Client: My target is a beta-lactamase from an unclassified Streptomyces, and my starting design is an antibody Fv. How does it sit?

Target: MLRTTEGDDRLKAEKASTSISQEFRNFFAGAKARDTTSFDAGPYGGGLSCGLTTGPAGDQAVCAWSDATTFAAISLLRPTTIADAATTTLALRTAAMSLHGRG

Starting design: VH: QVQLVQSGAEVKKPGSSVKVSCKASGGTSSNYFISWVRQAPGQGLEWMGRIFPYYGIPNYAQKFQGRVTITADKSTSTAYMELSSLRSEDTAVYYCARELVTLKDKKATIRMDVWGQGTAVTVSS VL: DIQMTQSPSSLSASVGDRVTITCRASQSIRSYLSWYQQKPGKAPKLLIYAASILQSGVPSRFSGSGSGTDFTLTITSLQPEDFATYYCQQLMDLPYTFGQGTKVEIK

Modelled complex:
């Protein structure tokens, strides 16, 4: 799921009042994630973090990225390490950000 | 270990289209892009676009937007680049290259490490 | 688009020489820069990525330095097989633009 501030007034308000670190804390708390880890967000900057959640089929990685105008989260259904999930998320970010522009 | 093998040379007339294939072999499927780069005779390298085959997401250089279509078939590990409305200035060698995104010690790196042999495309009347 | 400008466009050197090639970006690309070697009729070969990391299998006489906008490729003892054209490429933002190339010729 990718959100952008264009057309999302709630996200605009969150960005105006919440740091990236707090956004991640809120997101991972809501996802009931553990072992949350921050990584280099790559060329587009901002933040990138992943954690583990327990689902019906076992543990899965959940990752998010955030910058001034975007917030996105993905879940990886097959078993994977937090580091591998972060790499996949970084690669996906470079593809998705080019499609939706950059803020 | 990983190899990219491209389709053979083509001679085309102005106004037509060309579709070049790039088959990956010798490795396991992973998170990578296939980028397309061309080189006109005696000229430098020009990035055209790429695809993330796992997700089917292409990206195009604005110069080629509307004329280039990049696709992938995961079942055959093959990417395709199609360039339409060909002109003489599209005469070039077209390369595919594997683009890797990695995180090592939580640091991001991006590189194009494996290149296909190139496909010569000649556009002439 | 981020423009990449290489210097010089060509140079003549002898075996054993130290050769430096520079690359300047029109805006900061941090360390998202690669260097390639290309010989006539062949695909480019990756030498350096992330500005300074040597690609596996590349001789240690090649090194890269710089960050931000100014980058340098150095060959510390030029060998006969090093006569080729060298390109830089930024991988900070799409399109992943290349420098115009530097041809290294035998003196």
């Amino acid at each position: 799921m990718l959100r952008t501030t264009e057309g999302d007034d709630r996200l605009k308000a969150e960005k105006a009042s919440t740091s990236i670190s707090q956004e991640f804390r809120n997101f991972f708390a809501g996802a009931k994630a553990r072992d949350t880890t921050s990584f280099d967000a790559g060329p587009y900057g901002g933040g990138l973090s992943c954690g583990l959640t327990t689902g019906p089929a076992g543990d899965q990685a959940v990752c998010a990225w955030s910058d001034a105008t975007t917030f996105a989260a993905i879940s990886l259904l097959r078993p994977t390490t937090i580091a591998d999930a972060a790499t996949t998320t970084l690669a996906l970010r470079t593809a998705a950000m080019s499609l939706h522009g950059r803020g | 270990q990983v190899q990219l093998v491209q389709s053979g040379a083509e001679v085309k007339k102005p106004g037509s289209s060309v579709k070049v294939s790039c088959k990956a072999s010798g490795g396991t499927s992973s998170n990578y892009f296939i980028s397309w780069v061309r080189q006109a005779p005696g000229q430098g390298l020009e990035w055209m676009g790429r695809i993330f085959p796992y997700y089917g997401i292409p990206n195009y250089a604005q110069k080629f937007q509307g004329r280039v279509t990049i696709t992938a078939d995961k079942s055959t590990s093959t990417a395709y680049m199609e360039l339409s409305s060909l002109r003489s200035e599209d005469t070039a060698v077209y390369y595919c290259a594997r683009e890797l995104v990695t995180l090592k010690d939580k640091k991001a790196t991006i590189r194009m490490d494996v290149w296909g042999q190139g496909t010569a495309v000649t556009v002439s009347s | 688009d981020i423009q990449m400008t290489q210097s010089p466009s060509s140079l003549s050197a002898s075996v054993g020489d130290r050769v430096t090639i520079t690359c300047r970006a029109s805006q900061s690309i941090r360390s998202y820069l690669s260097w390639y070697q290309q010989k006539p009729g062949k695909a480019p070969k990756l030498l350096i990525y992330a500005a300074s990391i040597l690609q596996s299998g590349v001789p240690s006489r090649f090194s890269g330095s710089g960050s931000g906008t100014d980058f340098t490729l150095t060959i510390t003892s030029l060998q006969p097989e090093d006569f080729a054209t060298y390109y830089c490429q930024q991988l900070m933002d799409l399109p992943y633009t290349f420098g115009q190339g530097t041809k290294v010729e035998i003196k």

Consultant: VH lies along a target helix, with VH F33, F52, Y55, I57 and V101 covering the stretch from T88 to L99. VH L103 reaches between that helix and the target's strand residue F39, while VL meets the target loop around P43. Numbering is sequential along each chain; binder residues are introduced by VH or VL, and all others belong to the target. The structures are predictions, and every verdict on binding is computed from them rather than measured.

Client: What happens with VH I57L/V101D and VL Y32K? In that order, the original residues touch A95 and L99, L90 and A91, and G42 and P43.

Consultant: Predicted binding is much weaker than for the starting design, our reference. No reliable pose emerges. Burying a charge against nonpolar L90 and A91 is a plausible cause, though the three replacements cannot be separated.

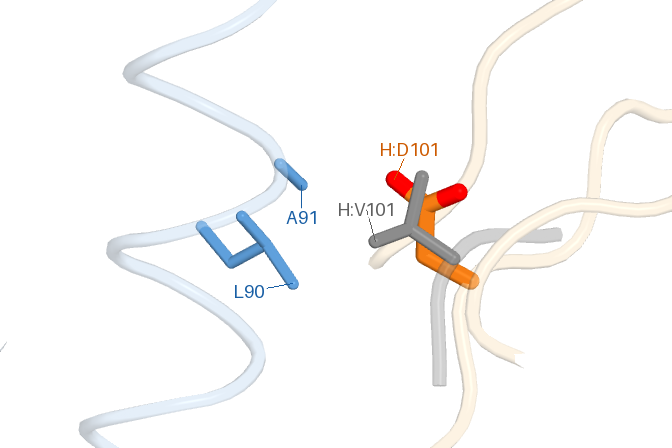
VH V101D laid onto the reference pose, with the old side chain gray, the new one orange and target L90 and A91 blue. Throughout, dashed lines are the polar contacts of just the one model drawn; the discussion ignores those that don't recur across predictions.

Client: VH R50 hydrogen-bonds to T94, VL M92 rests on P43, and VL D93 hydrogen-bonds to Y44. What about VH R50N with VL M92V/D93Y?

Consultant: This is a far poorer predicted binder, and its placement is uncertain. Asparagine may be too short to reach T94, whose side chain and backbone both engage the arginine.

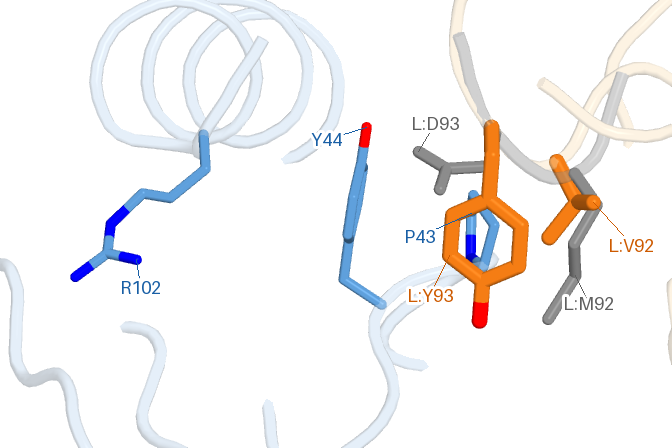
VL M92V/D93Y near target P43, Y44 and R102.

Client: How does VH F52N with VL Y32F fare? The VH ring covers A91 and L92, the VL ring G42 and P43.

Consultant: Predicted affinity is much lower. Without a trustworthy pose I can only infer that trading a ring on the helix for a small polar group costs more than removing the VL hydroxyl.

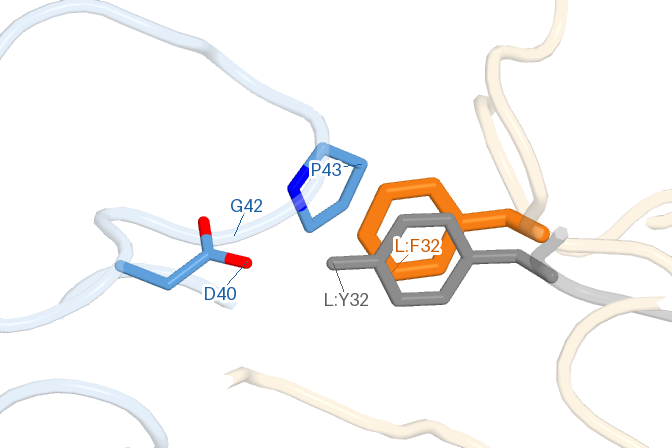
VL Y32F beside target D40, G42 and P43.

Client: And VH Y54W/I57R? The tyrosine hydrogen-bonds to R78, and the isoleucine lies against A95 and L99.

Consultant: That design is expected to be a weaker binder. Tryptophan finds no lasting contact, and arginine keeps only L99. VH Y55 also moves from T88 and L92 to A95, suggesting a disturbed fit along the helix.

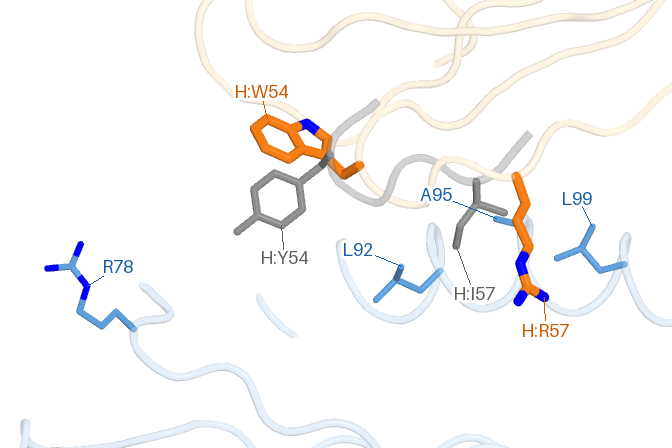
VH Y54W/I57R with target R78, L92, A95 and L99.

Client: Suppose VH I57A accompanies VL D93V, changing that same isoleucine and the partner of Y44.

Consultant: Predicted binding is far weaker. Alanine only grazes L99, valine holds no contact, and VH N59 loses its hydrogen bond to the A95 backbone. Alanine probably leaves this end of the helix poorly covered.

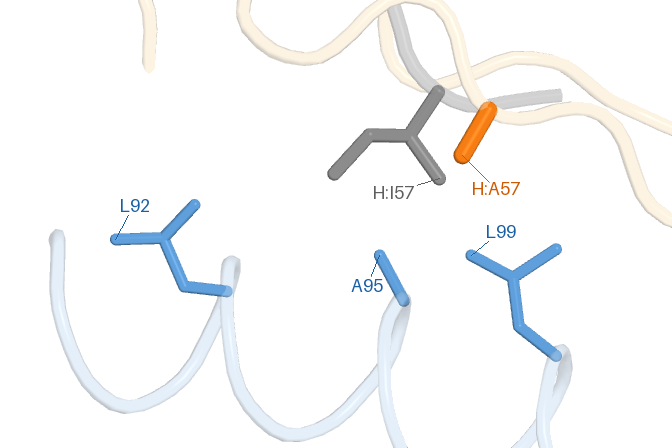
VH I57A facing target L92, A95 and L99.

Client: What of VH I57Y/A108Y/I110M? Besides the isoleucine on A95 and L99, this changes an alanine against D40 and an isoleucine on P43.

Consultant: It is a much poorer predicted binder. VH Y108 keeps the backbone hydrogen bond to D40 and adds G42, P43 and L90, but VH M110 leaves P43 and VH Y57 exchanges L99 for A96. The added bulk may displace better-fitting contacts.

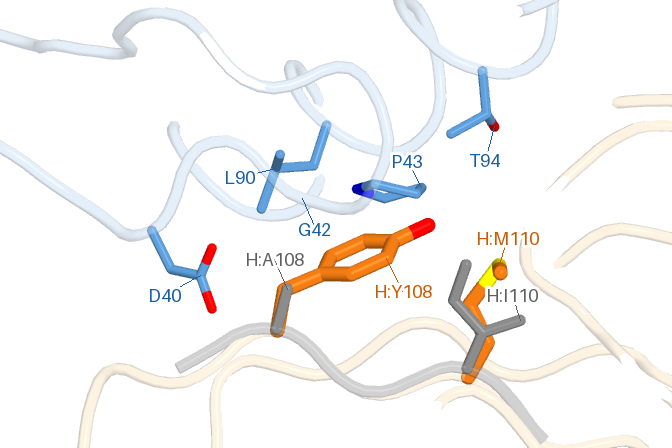
VH A108Y/I110M among target D40, G42, P43, L90 and T94.

Client: Consider VH F52Y/N59M with VL D93G. The phenylalanine covers A91 and L92, while the other two hydrogen-bond to the A95 backbone and Y44.

Consultant: Predicted affinity is lower. Both hydrogen bonds disappear, methionine settles against S98, and tyrosine sits on L92 and A95. VH F33 also loses A91, so the rings may be slipping along the helix.

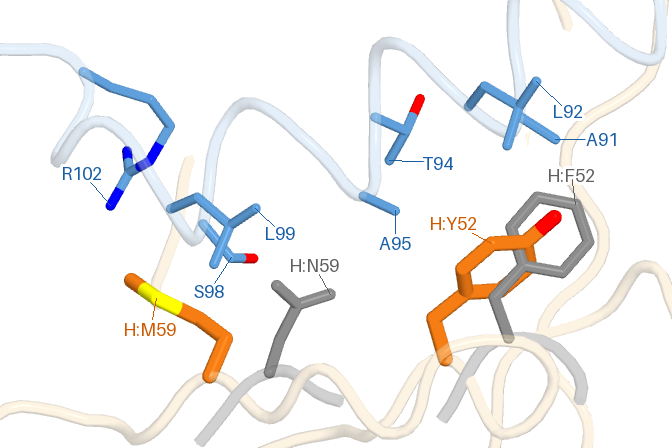
VH F52Y/N59M along target A91, L92, A95 and S98.

Client: What if VH F52Y/L103F goes with VL D93G? Two replacements are the same as before, and the leucine touches F39, A86, T87 and L90.

Consultant: This design is expected to be a stronger binder, and it becomes the reference with all three replacements. VH F103 keeps the leucine's contacts and adds D40, VH Y52 stays on A91 and L92, and VH A108 gains L90. Hydrogen bonds to Y44 and T88 are lost. The larger ring may fill the space between strand and helix better, but keeping VH N59 also distinguishes this design from the previous one.

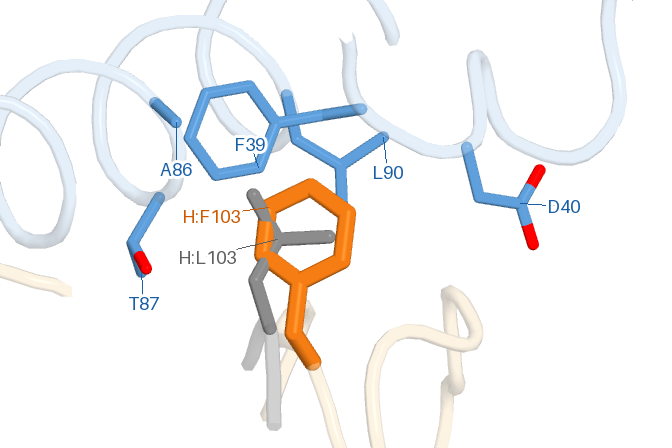
VH L103F with target F39, D40, A86, T87 and L90.

Client: From there, what does VH I57Y/F103K do? The isoleucine touches A95, and the phenylalanine occupies that space by F39 and L90.

Consultant: Predicted binding is much weaker than the new reference's, with no dependable pose. Lysine's charge probably suits that largely nonpolar space badly despite nearby D40, although VH I57Y may share the blame.

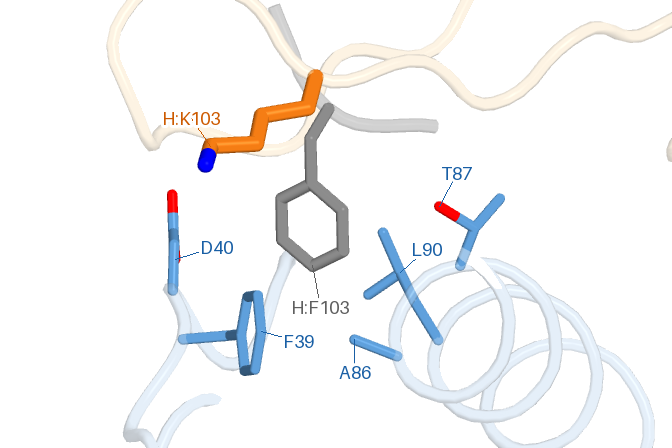
VH F103K laid onto the reference pose by target F39, D40, A86, T87 and L90.

Client: How about VH F33W with VL L94I? The phenylalanine lies on A91 and A95; the leucine has no consistent contact.

Consultant: Predicted affinity is far lower, and the binding arrangement is unresolved. The small target alanines let the antibody approach closely, perhaps leaving no room for tryptophan.

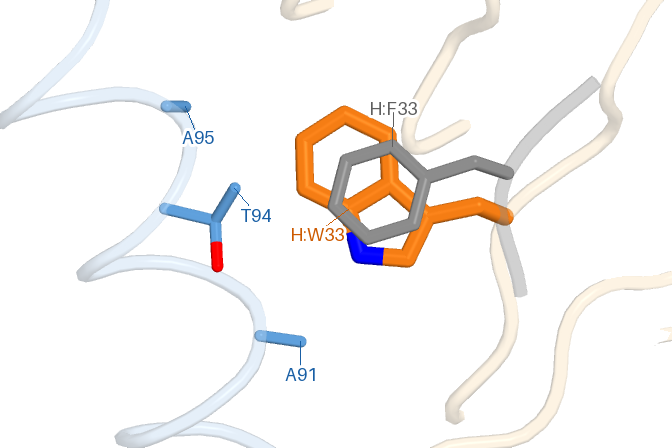
VH F33W opposite target A91, T94 and A95.

Client: And VH F33L/F103L, changing the ring on those alanines and the ring by F39, D40 and L90?

Consultant: The result is a poorer predicted binder. VH L33 only brushes the alanines, VH L103 loses D40, and VH A108 leaves L90, although VH N31 regains T88. The leucines seem to fill less of the interface, and either could contribute.

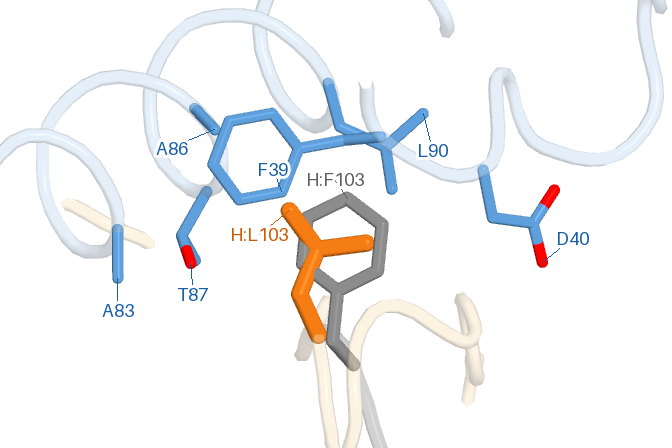
VH F103L near target F39, D40, A86, T87 and L90.

Client: VH Y55 touches T88 and L92, and VL M92 touches P43. What comes of VH Y55F with VL M92L?

Consultant: Predicted affinity is higher, and both replacements carry forward into the reference. VH F55 keeps its helix contacts and reaches I74 on a strand, while VL L92 stays on P43. Shedding the hydroxyl plausibly lets the ring settle into a nonpolar patch, though the leucine may help too.

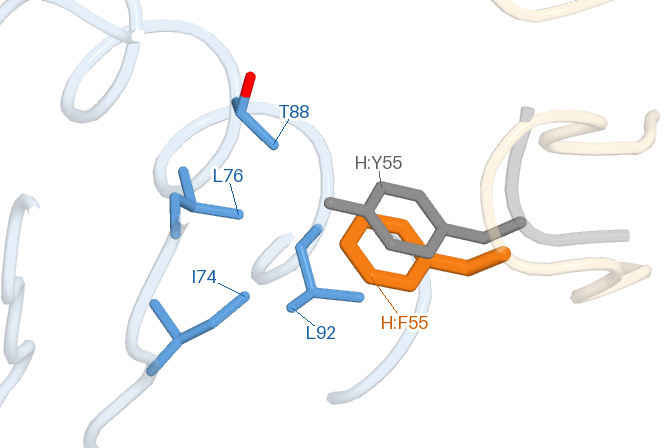
VH Y55F with target I74, L76, T88 and L92.

Client: What about VH Y52T with VL L92F? The tyrosine covers target A91 and L92, and the leucine meets P43.

Consultant: That is expected to be a much weaker binder. Its contacts cannot be assigned with confidence, but threonine, like asparagine earlier, is probably too small and polar to stand in for the ring.

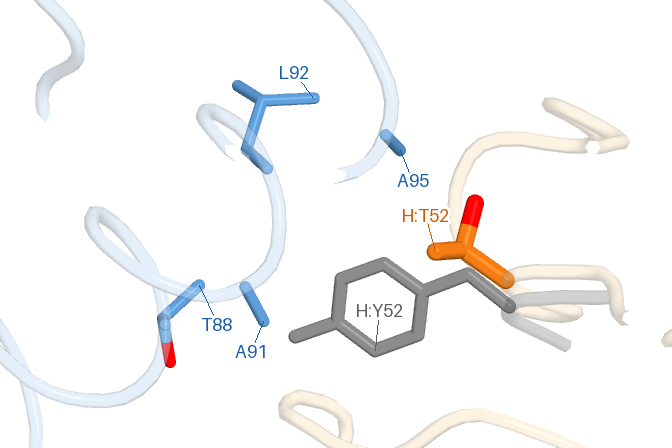
VH Y52T beside target T88, A91, L92 and A95.

Client: Take VH F33Y/N59R/A108H. The current residues meet A91 and A95, the A95 backbone, and D40 and L90, respectively.

Consultant: Predicted binding is far weaker, and no convincing pose appears. Each replacement adds bulk where the proteins come close, so crowding is a reasonable guess.

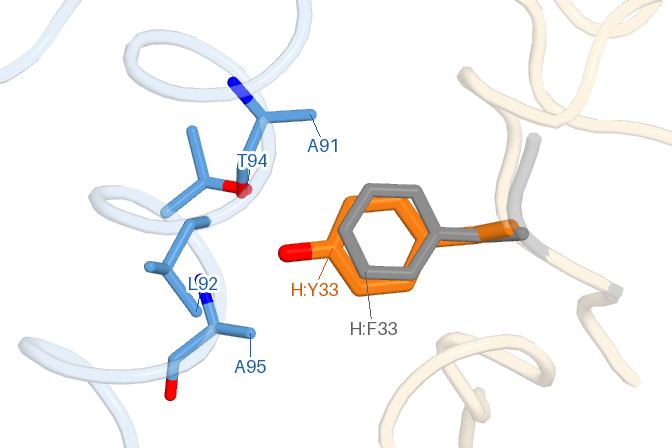
VH F33Y laid onto the reference pose by target A91, L92, T94 and A95.

Client: How does VH F33I/Y52L/K107P compare? The two rings cover A91, L92 and A95, while the lysine just skims D40.

Consultant: It is a far poorer predicted binder, and it sits differently. Leucine retains A91 and L92, but isoleucine hardly reaches the helix and proline stays marginal at D40. VH R50 trades its T94 bonds for the A91 backbone, and VH I57 loses A95. The rings may set the alignment on the helix, though proline could also reshape its own loop.

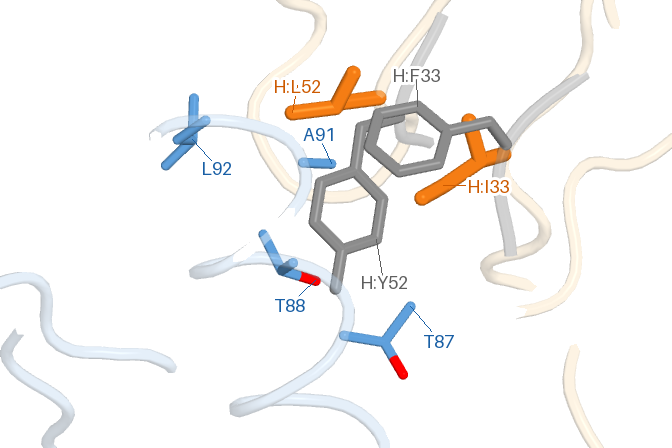
VH F33I/Y52L, with the old binder laid onto the new pose, near target T87, T88, A91 and L92.

Client: And VH V101S/K106H with VL L92W? Valine rests on L90 and A91, lysine grazes D40, and leucine touches P43.

Consultant: Predicted affinity is much lower, with no clear placement. Serine, like aspartate before it, removes a nonpolar partner for the helix, which may matter; tryptophan could also crowd P43.

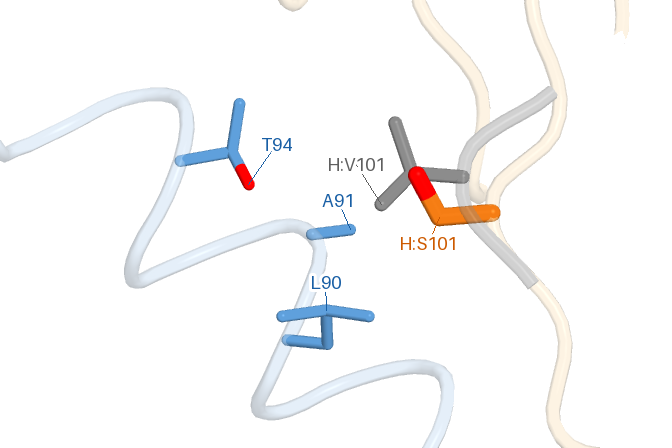
VH V101S facing target L90, A91 and T94.

Client: What follows from VH T102R/F103L? Threonine touches T87, and phenylalanine touches F39, D40, A86, T87 and L90.

Consultant: Predicted binding is about the same, so the reference stays. Arginine makes only glancing contact with T87 and L90, and leucine keeps F39, A86 and L90. The thinner contacts do not explain the unchanged result, which cautions against treating VH F103 as essential.

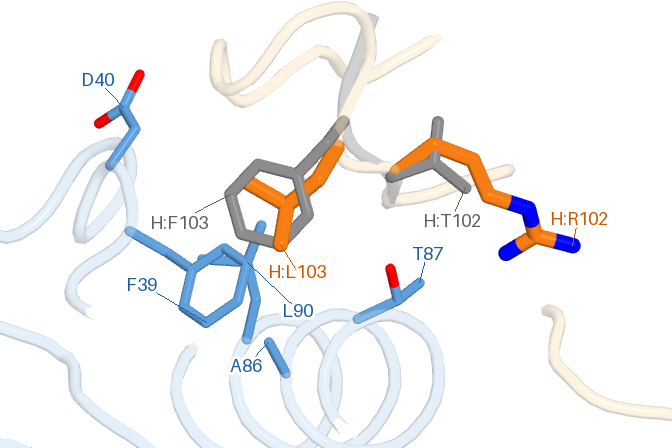
VH T102R/F103L with target F39, D40, A86, T87 and L90.

Client: What about VH F55Y/F103L with VL L92F? These positions cover the I74 patch, the space by F39, and P43.

Consultant: This one is expected to be a weaker binder. VH Y55 loses I74 and VH A108 loses L90. VH L103 gives up T87, while VL F92 still meets P43. That fits the idea that a hydroxyl suits the I74 patch poorly, without isolating it.

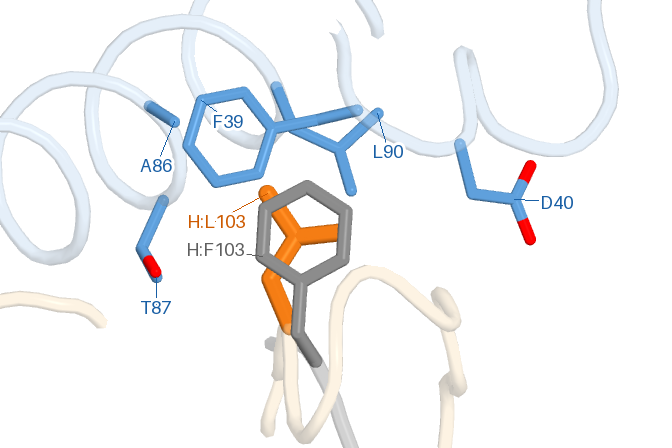
VH F103L amid target F39, D40, A86, T87 and L90.

Client: Which design comes out best overall?

Consultant: The one carrying VH F52Y/Y55F/L103F and VL M92L/D93G. It is a better predicted binder than the start, and its interface is modelled with confidence.

Final design: VH: QVQLVQSGAEVKKPGSSVKVSCKASGGTSSNYFISWVRQAPGQGLEWMGRIYPYFGIPNYAQKFQGRVTITADKSTSTAYMELSSLRSEDTAVYYCARELVTFKDKKATIRMDVWGQGTAVTVSS VL: DIQMTQSPSSLSASVGDRVTITCRASQSIRSYLSWYQQKPGKAPKLLIYAASILQSGVPSRFSGSGSGTDFTLTITSLQPEDFATYYCQQLLGLPYTFGQGTKVEIK

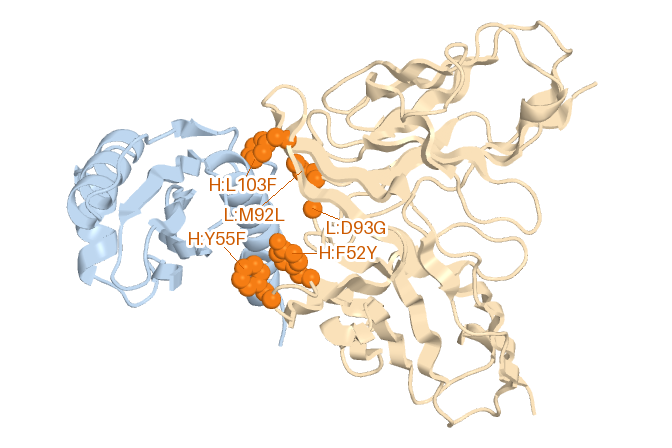
The whole final complex, with the target pale blue, the binder pale orange and side chains that differ from the start as orange spheres.

Client: So what does this target want from a binder?

Consultant: The predictions favor closely fitted nonpolar cover along the helix. That means phenylalanine at VH 33 and phenylalanine or tyrosine at VH 52 around A91, valine at VH 101 against L90 and A91, and isoleucine at VH 57 on A95 and L99. Where the helix meets the strands, they favor phenylalanine at VH 55 toward I74 and a sizeable hydrophobic residue at VH 103 toward F39: phenylalanine, or leucine in at least one setting.

Around that core, the best design keeps hydrogen bonds from VH R50 to T94, from VH N59 to the A95 backbone, and from the backbone of the small VH A108 to D40. VH I110, VL Y32 and VL L92 surround P43, while the bond to Y44 appears dispensable.

The predictions disfavor designs that put charged or small polar side chains in the core, resize VH F33, or add bulk at VH 57, 59 or 108. Because the replacements always come in groups, each of these single-position preferences remains an inference.